A nanobody against a YetF C-terminal domain

A tryptophan on a helix, with its broad aromatic ring, is the most distinctive residue of this site on the YetF C-terminal domain-containing protein from Paenibacillus. The structures and outcomes described here all come from model predictions, so experiments might show something different.

Target sequence: MPAQIKYASLPLPLIMNGKVMDKNLEQISQTRFWLKNQIQFRGLKHFKEINLCTLDHKGRMYIVTGE

Starting nanobody (VHH): QVQLQESGGGLVQAGGSLRLSCAASRSDSLYVSLNWYRQPPGMQRELVATIELFDDTKYADSVKGRFTISRDRARNTVYLQMNSLKPEDTGVYYCNARAIAATSTEAEDYWGQGTQVTVSS

Structure prediction before any mutation:
């Protein structure tokens, strides 16, 4: 019998091309207000400045800004 | 700042069931994991069950098939359903959260005060 293959959870996109992924926020029971606070803590003001924001299964947030 | 409050412990006969609850105080924290630990009499605290950020669950071998961890995200509450209880399940059950506060990027551990579970034969 083949060994059981385990797949790591993929990072969850929260912002793509400046647009908030509301369904994914709902999946983790968070709001746009929470997300705004999170990016502001990191020195960003507006969702539109962000090309990609992801959250991994350990809660690490990764942000790629535009330009 | 996260505060955790356990409830639902008590005395139950072997073969019985209990449901523990743990209410978390901060909905604006990100809960990387929510965990149940137990401390049997005279022993060290041990992990019983985990529910992770994306709702994957893990269990200690000694409780698999008998205990179920679950969460109600709307109530910010985690549960431990304990079935087919045995005297060796006796101990103080602690709720633990590994959470990132709204103003932080670092996870910290938060602990409840514990609730006693006693399983008599």
């Amino acid at each position: 019998m083949p060994a059981q293959i385990k797949y790591a959870s993929l990072p969850l996109p929260l912002i793509m091309n400046g647009k908030v992924m509301d369904k994914n926020l709902e999946q983790i029971s968070q709001t746009r207000f929470w997300l705004k606070n999170q990016i502001q803590f990191r020195g960003l003001k507006h969702f539109k400045e962000i090309n990609l924001c992801t959250l991994d299964h350990k809660g690490r947030m990764y942000i790629v800004t535009g330009e | 700042q996260v505060q955790l409050q356990e409830s639902g412990g008590g005395l139950v006969q072997a073969g019985g069931s209990l449901r523990l609850s743990c209410a978390a105080s901060r909905s604006d924290s990100l809960y990387v994991s929510l965990n149940w630990y137990r401390q049997p009499p005279g022993m060290q605290r041990e992990l019983v069950a985990t529910i992770e950020l994306f709702d994957d669950t893990k269990y200690a071998d000694s409780v698999k098939g008998r205990f179920t961890i679950s969460r109600d995200r709307a109530r910010n509450t985690v549960y431990l359903q304990m079935n087919s209880l045995k005297p060796e399940d006796t101990g103080v059950y602690y709720c633990n959260a590994r959470a990132i506060a709204a103003t932080s990027t670092e996870a910290e551990d938060y602990w409840g005060q514990g609730t006693q579970v006693t399983v008599s034969s």

Numbering runs sequentially along each chain and follows no antibody scheme. Of the binder's three binding loops, CDR1 meets that tryptophan, target W34, along with target Q30, L55 and K58. CDR2 lies against target L12, I28 and L55 to H57, while CDR3 reaches target Q38, F41, R42 and G59. The binder's framework joins in through R73, which touches target I28 and S29. Each round starts from the best design so far.

1. The first substitution is L to V at position 30, in CDR1, where leucine rests against target W34 and L55. The result is a predicted loss, so leucine stays. Valine keeps W34 but loses L55, although binder D28 gains a backbone hydrogen bond to W34. Valine is also hydrophobic, but is probably too short to span the gap between helix and strand.

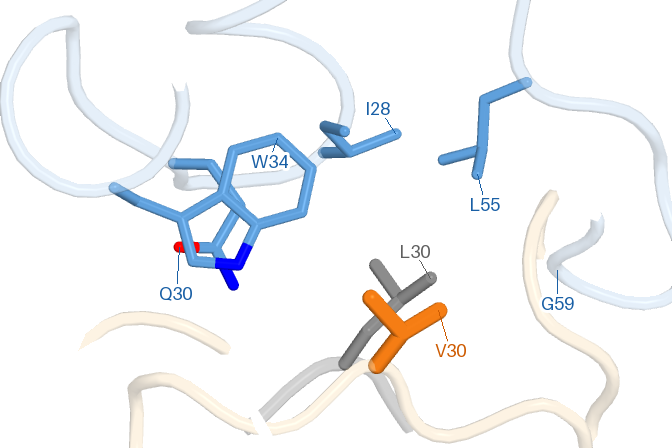
L to V at position 30, with the old side chain gray, the new one orange, and target residues including W34 and L55 blue. Here and below, any dashes link polar atoms that lie close in one sampled model; the description keeps to bonds found in a majority of the models.

2. This round pairs V to E at position 32 with F to K at position 54. The CDR1 valine touches target K58, and the CDR2 phenylalanine sits among target L12, I28, D56 and H57. The variant is far inferior by the score and is dropped. It has no reliable placement on the target. Partly burying charges in place of hydrophobic groups may be costly, but either substitution could be responsible.

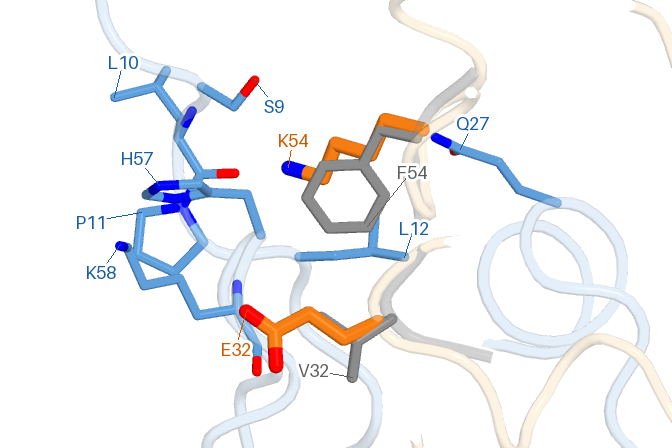
V to E at position 32 and F to K at position 54, overlaid on the earlier pose near target L12, H57 and K58.

3. S to Q at position 29 comes with F to Q at position 54. The CDR1 serine makes a backbone hydrogen bond to target Q30, and the phenylalanine covers the patch around target L12 and I28. A large predicted loss follows, and neither is kept. The binding geometry is uncertain, though polar glutamine plausibly makes a poor replacement for a hydrophobic ring.

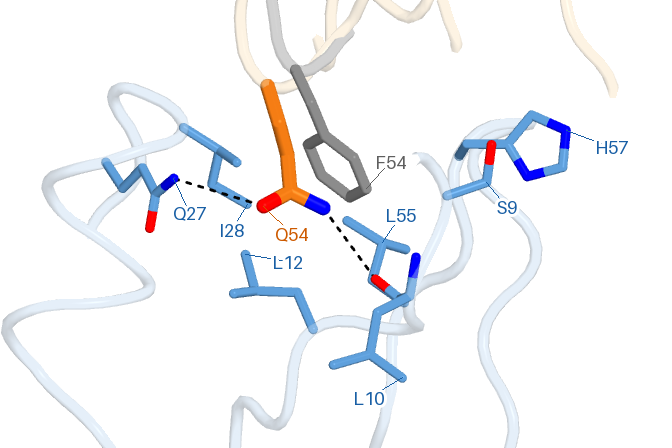
F to Q at position 54, near target L12, I28, L55 and H57.

4. In CDR3, T to E at position 105 replaces a threonine lying against target F41 and R42. This is predicted to be neutral, and threonine stays. Glutamate keeps both contacts and adds a salt bridge to R42. The attraction may only repay the cost of taking water from the charges and restraining flexible side chains.

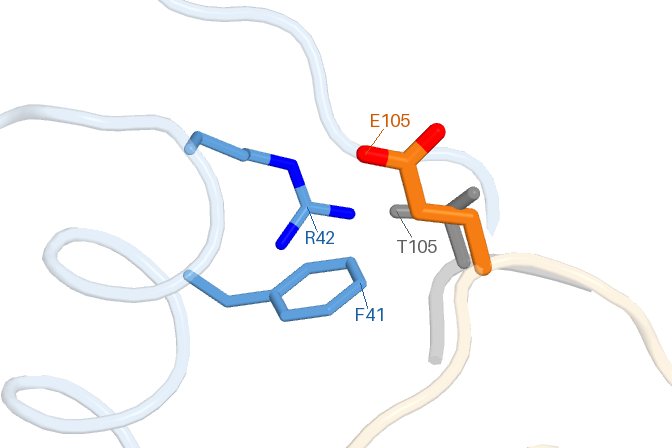
T to E at position 105, beside target F41 and R42.

5. Next come L to R at position 30 and F to W at position 54. The leucine spans target W34 and L55, while the phenylalanine meets target L12, I28, D56 and H57. The variant is expected to be a much weaker binder and is discarded. No dependable pose emerges. Arginine may bring charge into a hydrophobic patch, and tryptophan may be too bulky, but their effects cannot be separated.

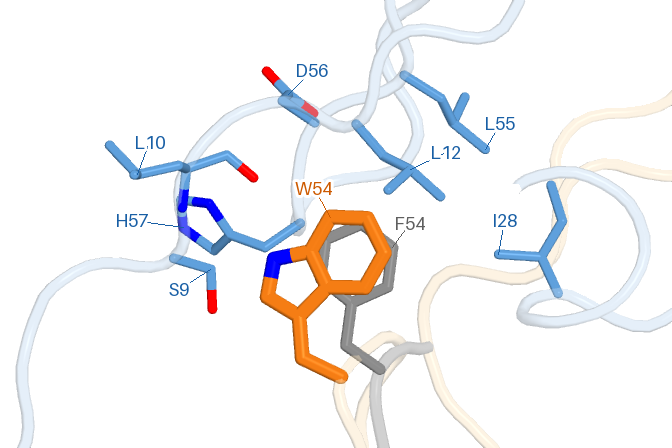
F to W at position 54, among target L12, I28, D56 and H57.

6. L to A at position 30 and F to N at position 54 again alter the side chains facing target W34 and L12, respectively. Together they are predicted to be strongly deleterious, and the starting design stands. The complex is too uncertain for its contacts to be read. Both substitutions remove hydrophobic surface, a likely cause of the loss.

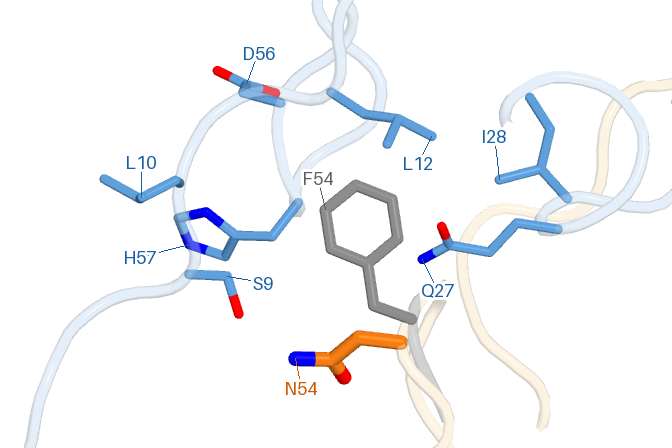
F to N at position 54, overlaid on the earlier pose near target L12, I28, D56 and H57.

7. A to L at position 102 changes a CDR3 residue whose contact is a backbone hydrogen bond to target Q38. This brings a predicted gain, and L102 enters the best design so far. Leucine preserves the bond and also settles against target W34 and N37. The backbone apparently holds this position where a longer hydrophobic side chain can cover helix surface beyond alanine's reach.

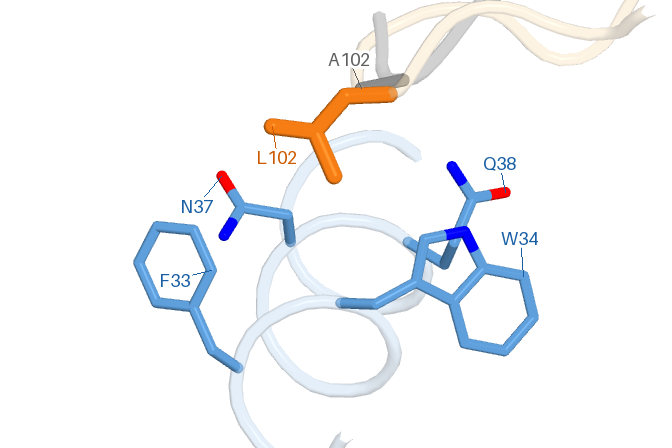
A to L at position 102, with target F33, W34, N37 and Q38.

8. V to A at position 32 shortens the CDR1 side chain that leans on target K58. The variant is inferior by the score, so valine remains. Alanine only grazes target H57, K58 and G59. Lysine has a hydrocarbon stem below its charged tip, and valine probably covers that stem better.

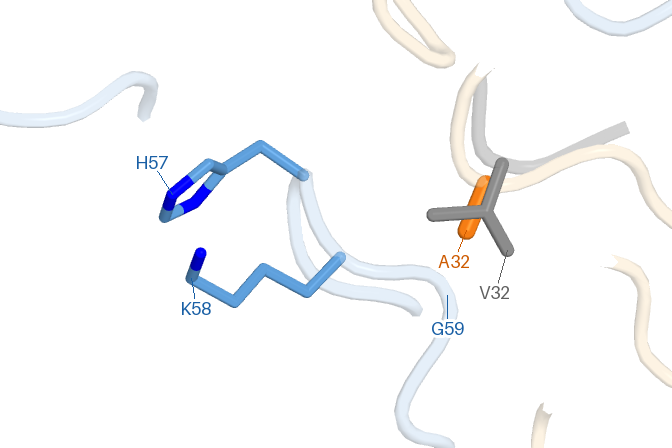
V to A at position 32, beside target H57, K58 and G59.

9. This round makes L to F at position 30 and L to F at position 53. Both leucines touch target L55, the first also meeting target W34 and the second, in CDR2, target H57. The predicted loss is large, and both leucines stay. The variant cannot be positioned with confidence. Two rigid rings may crowd the space around L55, even though they are hydrophobic.

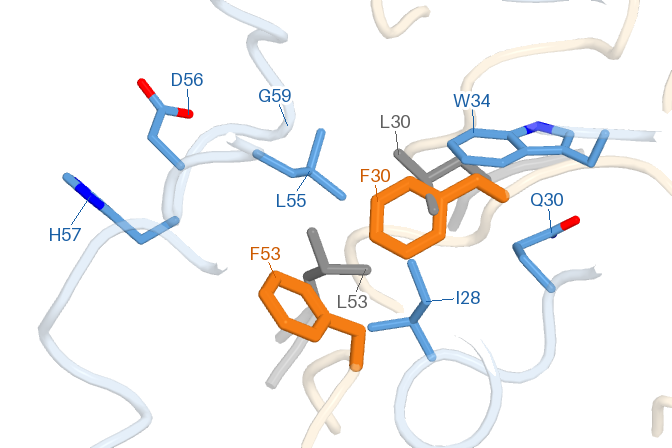
L to F at positions 30 and 53, around target W34, L55 and H57.

10. S to Y at position 29 is combined with T to D at position 105. The serine has a backbone hydrogen bond to target Q30, and the threonine contacts target F41 and R42. The pair is far superior by the score, and both are carried forward. Tyrosine keeps the backbone bond, while aspartate contacts F41 but no longer R42. Elsewhere, binder L102 reaches target F33, and binder S27 and S104 make backbone hydrogen bonds to target Q30 and Q38, respectively. The substituted residues' own contacts do not explain the gain. The loops may sit better overall, but neither substitution can take sole credit.

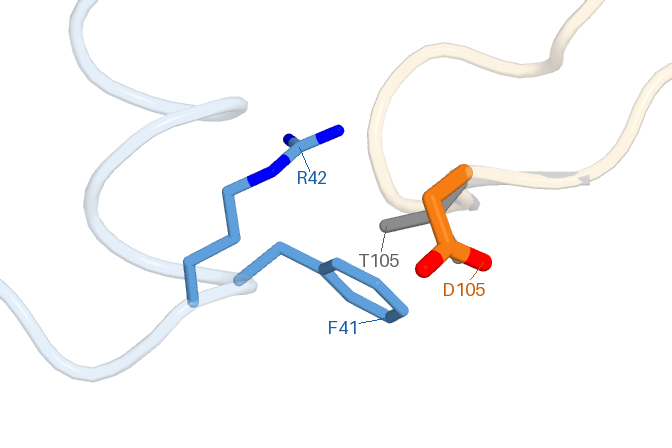
T to D at position 105, near target F41 and R42.

11. L to Q at position 30 accompanies L to M at position 53. The first leucine lies on target W34 and L55, and the second now touches target I28, L55 and H57. This is predicted to be strongly deleterious and is not kept. Glutamine holds L55 and hydrogen-bonds to target Q30 but leaves W34, while methionine trades I28 for target G59. Binder R73 and S104 lose their hydrogen bonds to target I28 and Q38, and binder L102 loses target F33. The new polar contact seems unable to offset this widespread loosening.

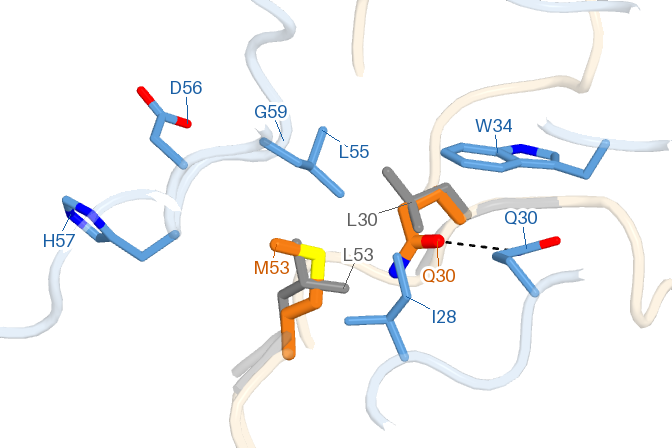
L to Q at position 30 and L to M at position 53, with target I28, Q30, W34 and L55.

12. Y to S at position 29 and L to A at position 102 restore two starting residues. The tyrosine has a backbone bond to target Q30, and the leucine has one to target Q38 while covering target F33, W34 and N37. The variant is expected to be a much weaker binder, so Y29 and L102 stay. Both backbone bonds survive, but the leucine's packing disappears. Binder L53 also leaves target I28, and binder R73 loses a hydrogen bond to target S29. Given round 7, removing leucine probably explains part of the loss, and removing tyrosine may add to it.

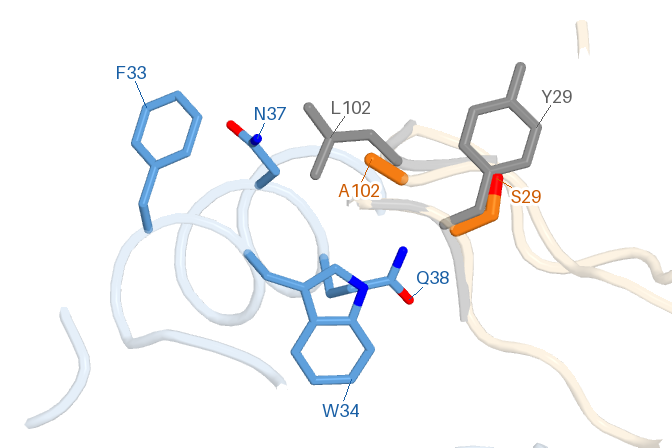
Y to S at position 29 and L to A at position 102, with target F33, W34, N37 and Q38.

13. Within CDR3, L to V at position 102 joins T to S at position 103. The leucine covers target F33, W34 and N37, whereas the threonine only brushes target N37, Q38 and F41. The outcome is a predicted loss, and neither is retained. Valine keeps N37 and the backbone bond to Q38 but loses both aromatic residues, and binder L53 loses target I28. Serine remains as peripheral as threonine, making valine's shorter reach the likelier cause.

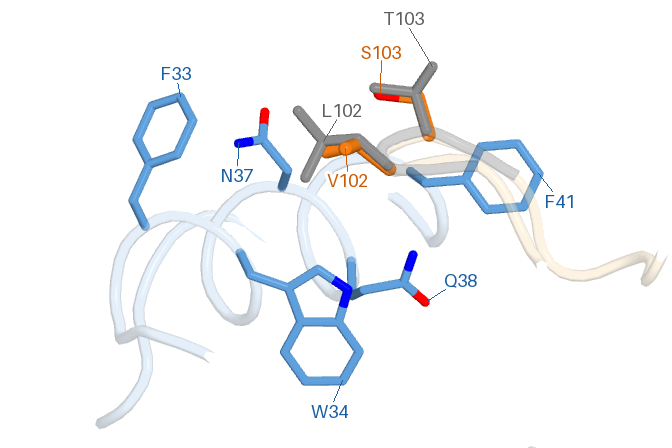
L to V at position 102 and T to S at position 103, along target F33, W34, N37, Q38 and F41.

14. Here the substitutions are L to V at position 53 and T to D at position 103. The leucine meets target I28, L55 and H57, while the threonine skims the helix around target Q38. The variant is inferior by the score and is set aside. Valine retains only H57, aspartate makes little contact, and binder I100 leaves target G59. Reduced hydrophobic packing is a plausible cause, though the added charge could also matter.

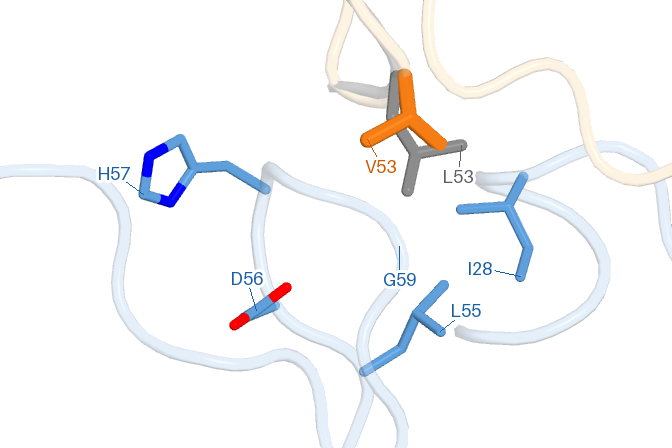
L to V at position 53, near target I28, L55 and H57.

15. A to P at position 101 is paired with S to V at position 104. Both original CDR3 residues make backbone hydrogen bonds to target Q38. A large predicted loss leaves the best design so far unchanged. Both bonds vanish, the new residues scarcely meet the target, and binder L102 loses target F33. Proline lacks a backbone amide hydrogen, and both it and valine restrict backbone shape, so either could distort the loop.

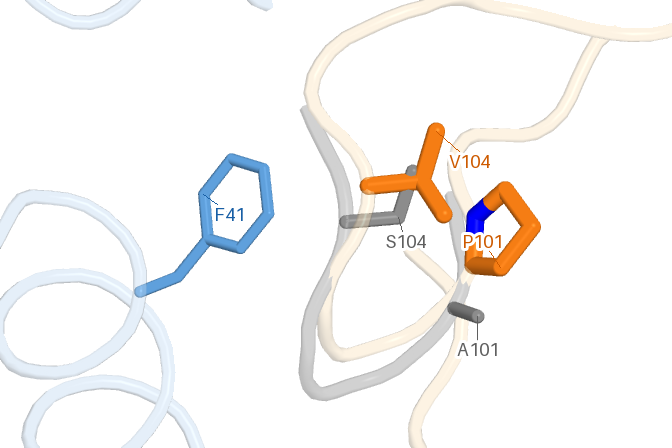
A to P at position 101 and S to V at position 104, with target F41.

16. D to E at position 56 lengthens a binder CDR2 residue in glancing contact with target S9. The substitution is predicted to be neutral, so aspartate stays. Glutamate finds no lasting partner on the target, suggesting that this position is too peripheral for an extra methylene to matter.

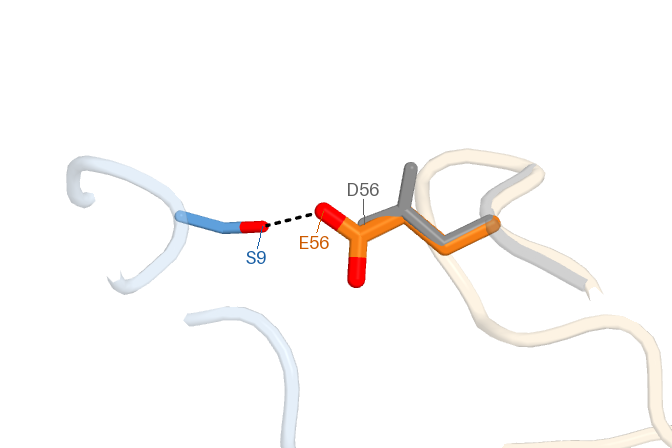
D to E at binder position 56, near target S9.

17. V to M at position 32 replaces the CDR1 valine against target K58 with a longer, flexible side chain. The variant is far inferior by the score and is dropped. With no trustworthy pose, contacts cannot explain the result. Since alanine also fares worse here, the position probably needs something close to valine's size and shape.

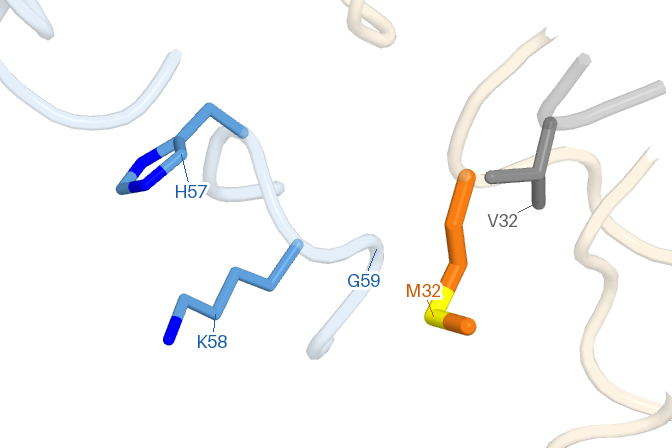
V to M at position 32, beside target H57, K58 and G59.

The best design overall comes from round 10 and is far superior to the start by the score, with a confidently predicted interface. It carries S to Y at position 29, A to L at position 102 and T to D at position 105.

Final sequence: QVQLQESGGGLVQAGGSLRLSCAASRSDYLYVSLNWYRQPPGMQRELVATIELFDDTKYADSVKGRFTISRDRARNTVYLQMNSLKPEDTGVYYCNARAIALTSDEAEDYWGQGTQVTVSS

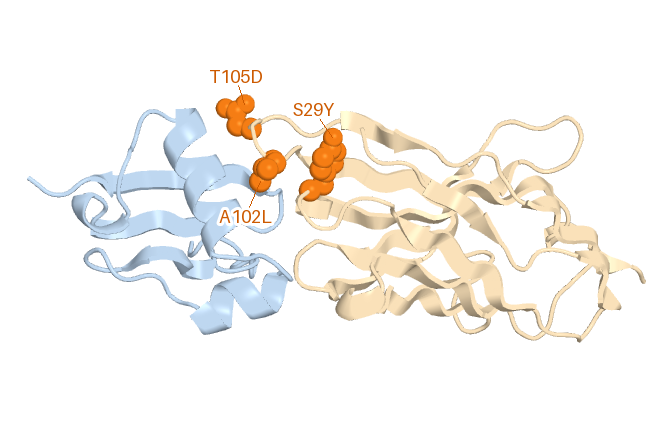
The whole final complex, with the target pale blue, the binder pale orange and side chains that differ from the start as orange spheres.

Against this target, the predictions favor hydrophobic side chains of closely matched size. Binder L30 bridges target W34 and L55, binder V32 fits against target K58, and binder L102 covers target F33, W34 and N37. Single substitutions support each of these choices. Binder L53 and F54 extend the packing across target L12, I28 and L55 to H57, although the evidence for them comes only from paired substitutions.

The predictions also favor preserving the backbone hydrogen bonds from CDR1 to target Q30 and from binder positions 101, 102 and 104 to target Q38, along with the contacts of framework R73. Binder Y29 and D105 are favored as a pair, whereas a salt bridge to target R42 brings no predicted gain. The changes to avoid are shortening the interface leucines, shrinking or lengthening V32, and combinations that put polar, charged or bulkier groups into the hydrophobic patch or constrain the CDR3 backbone beside target Q38.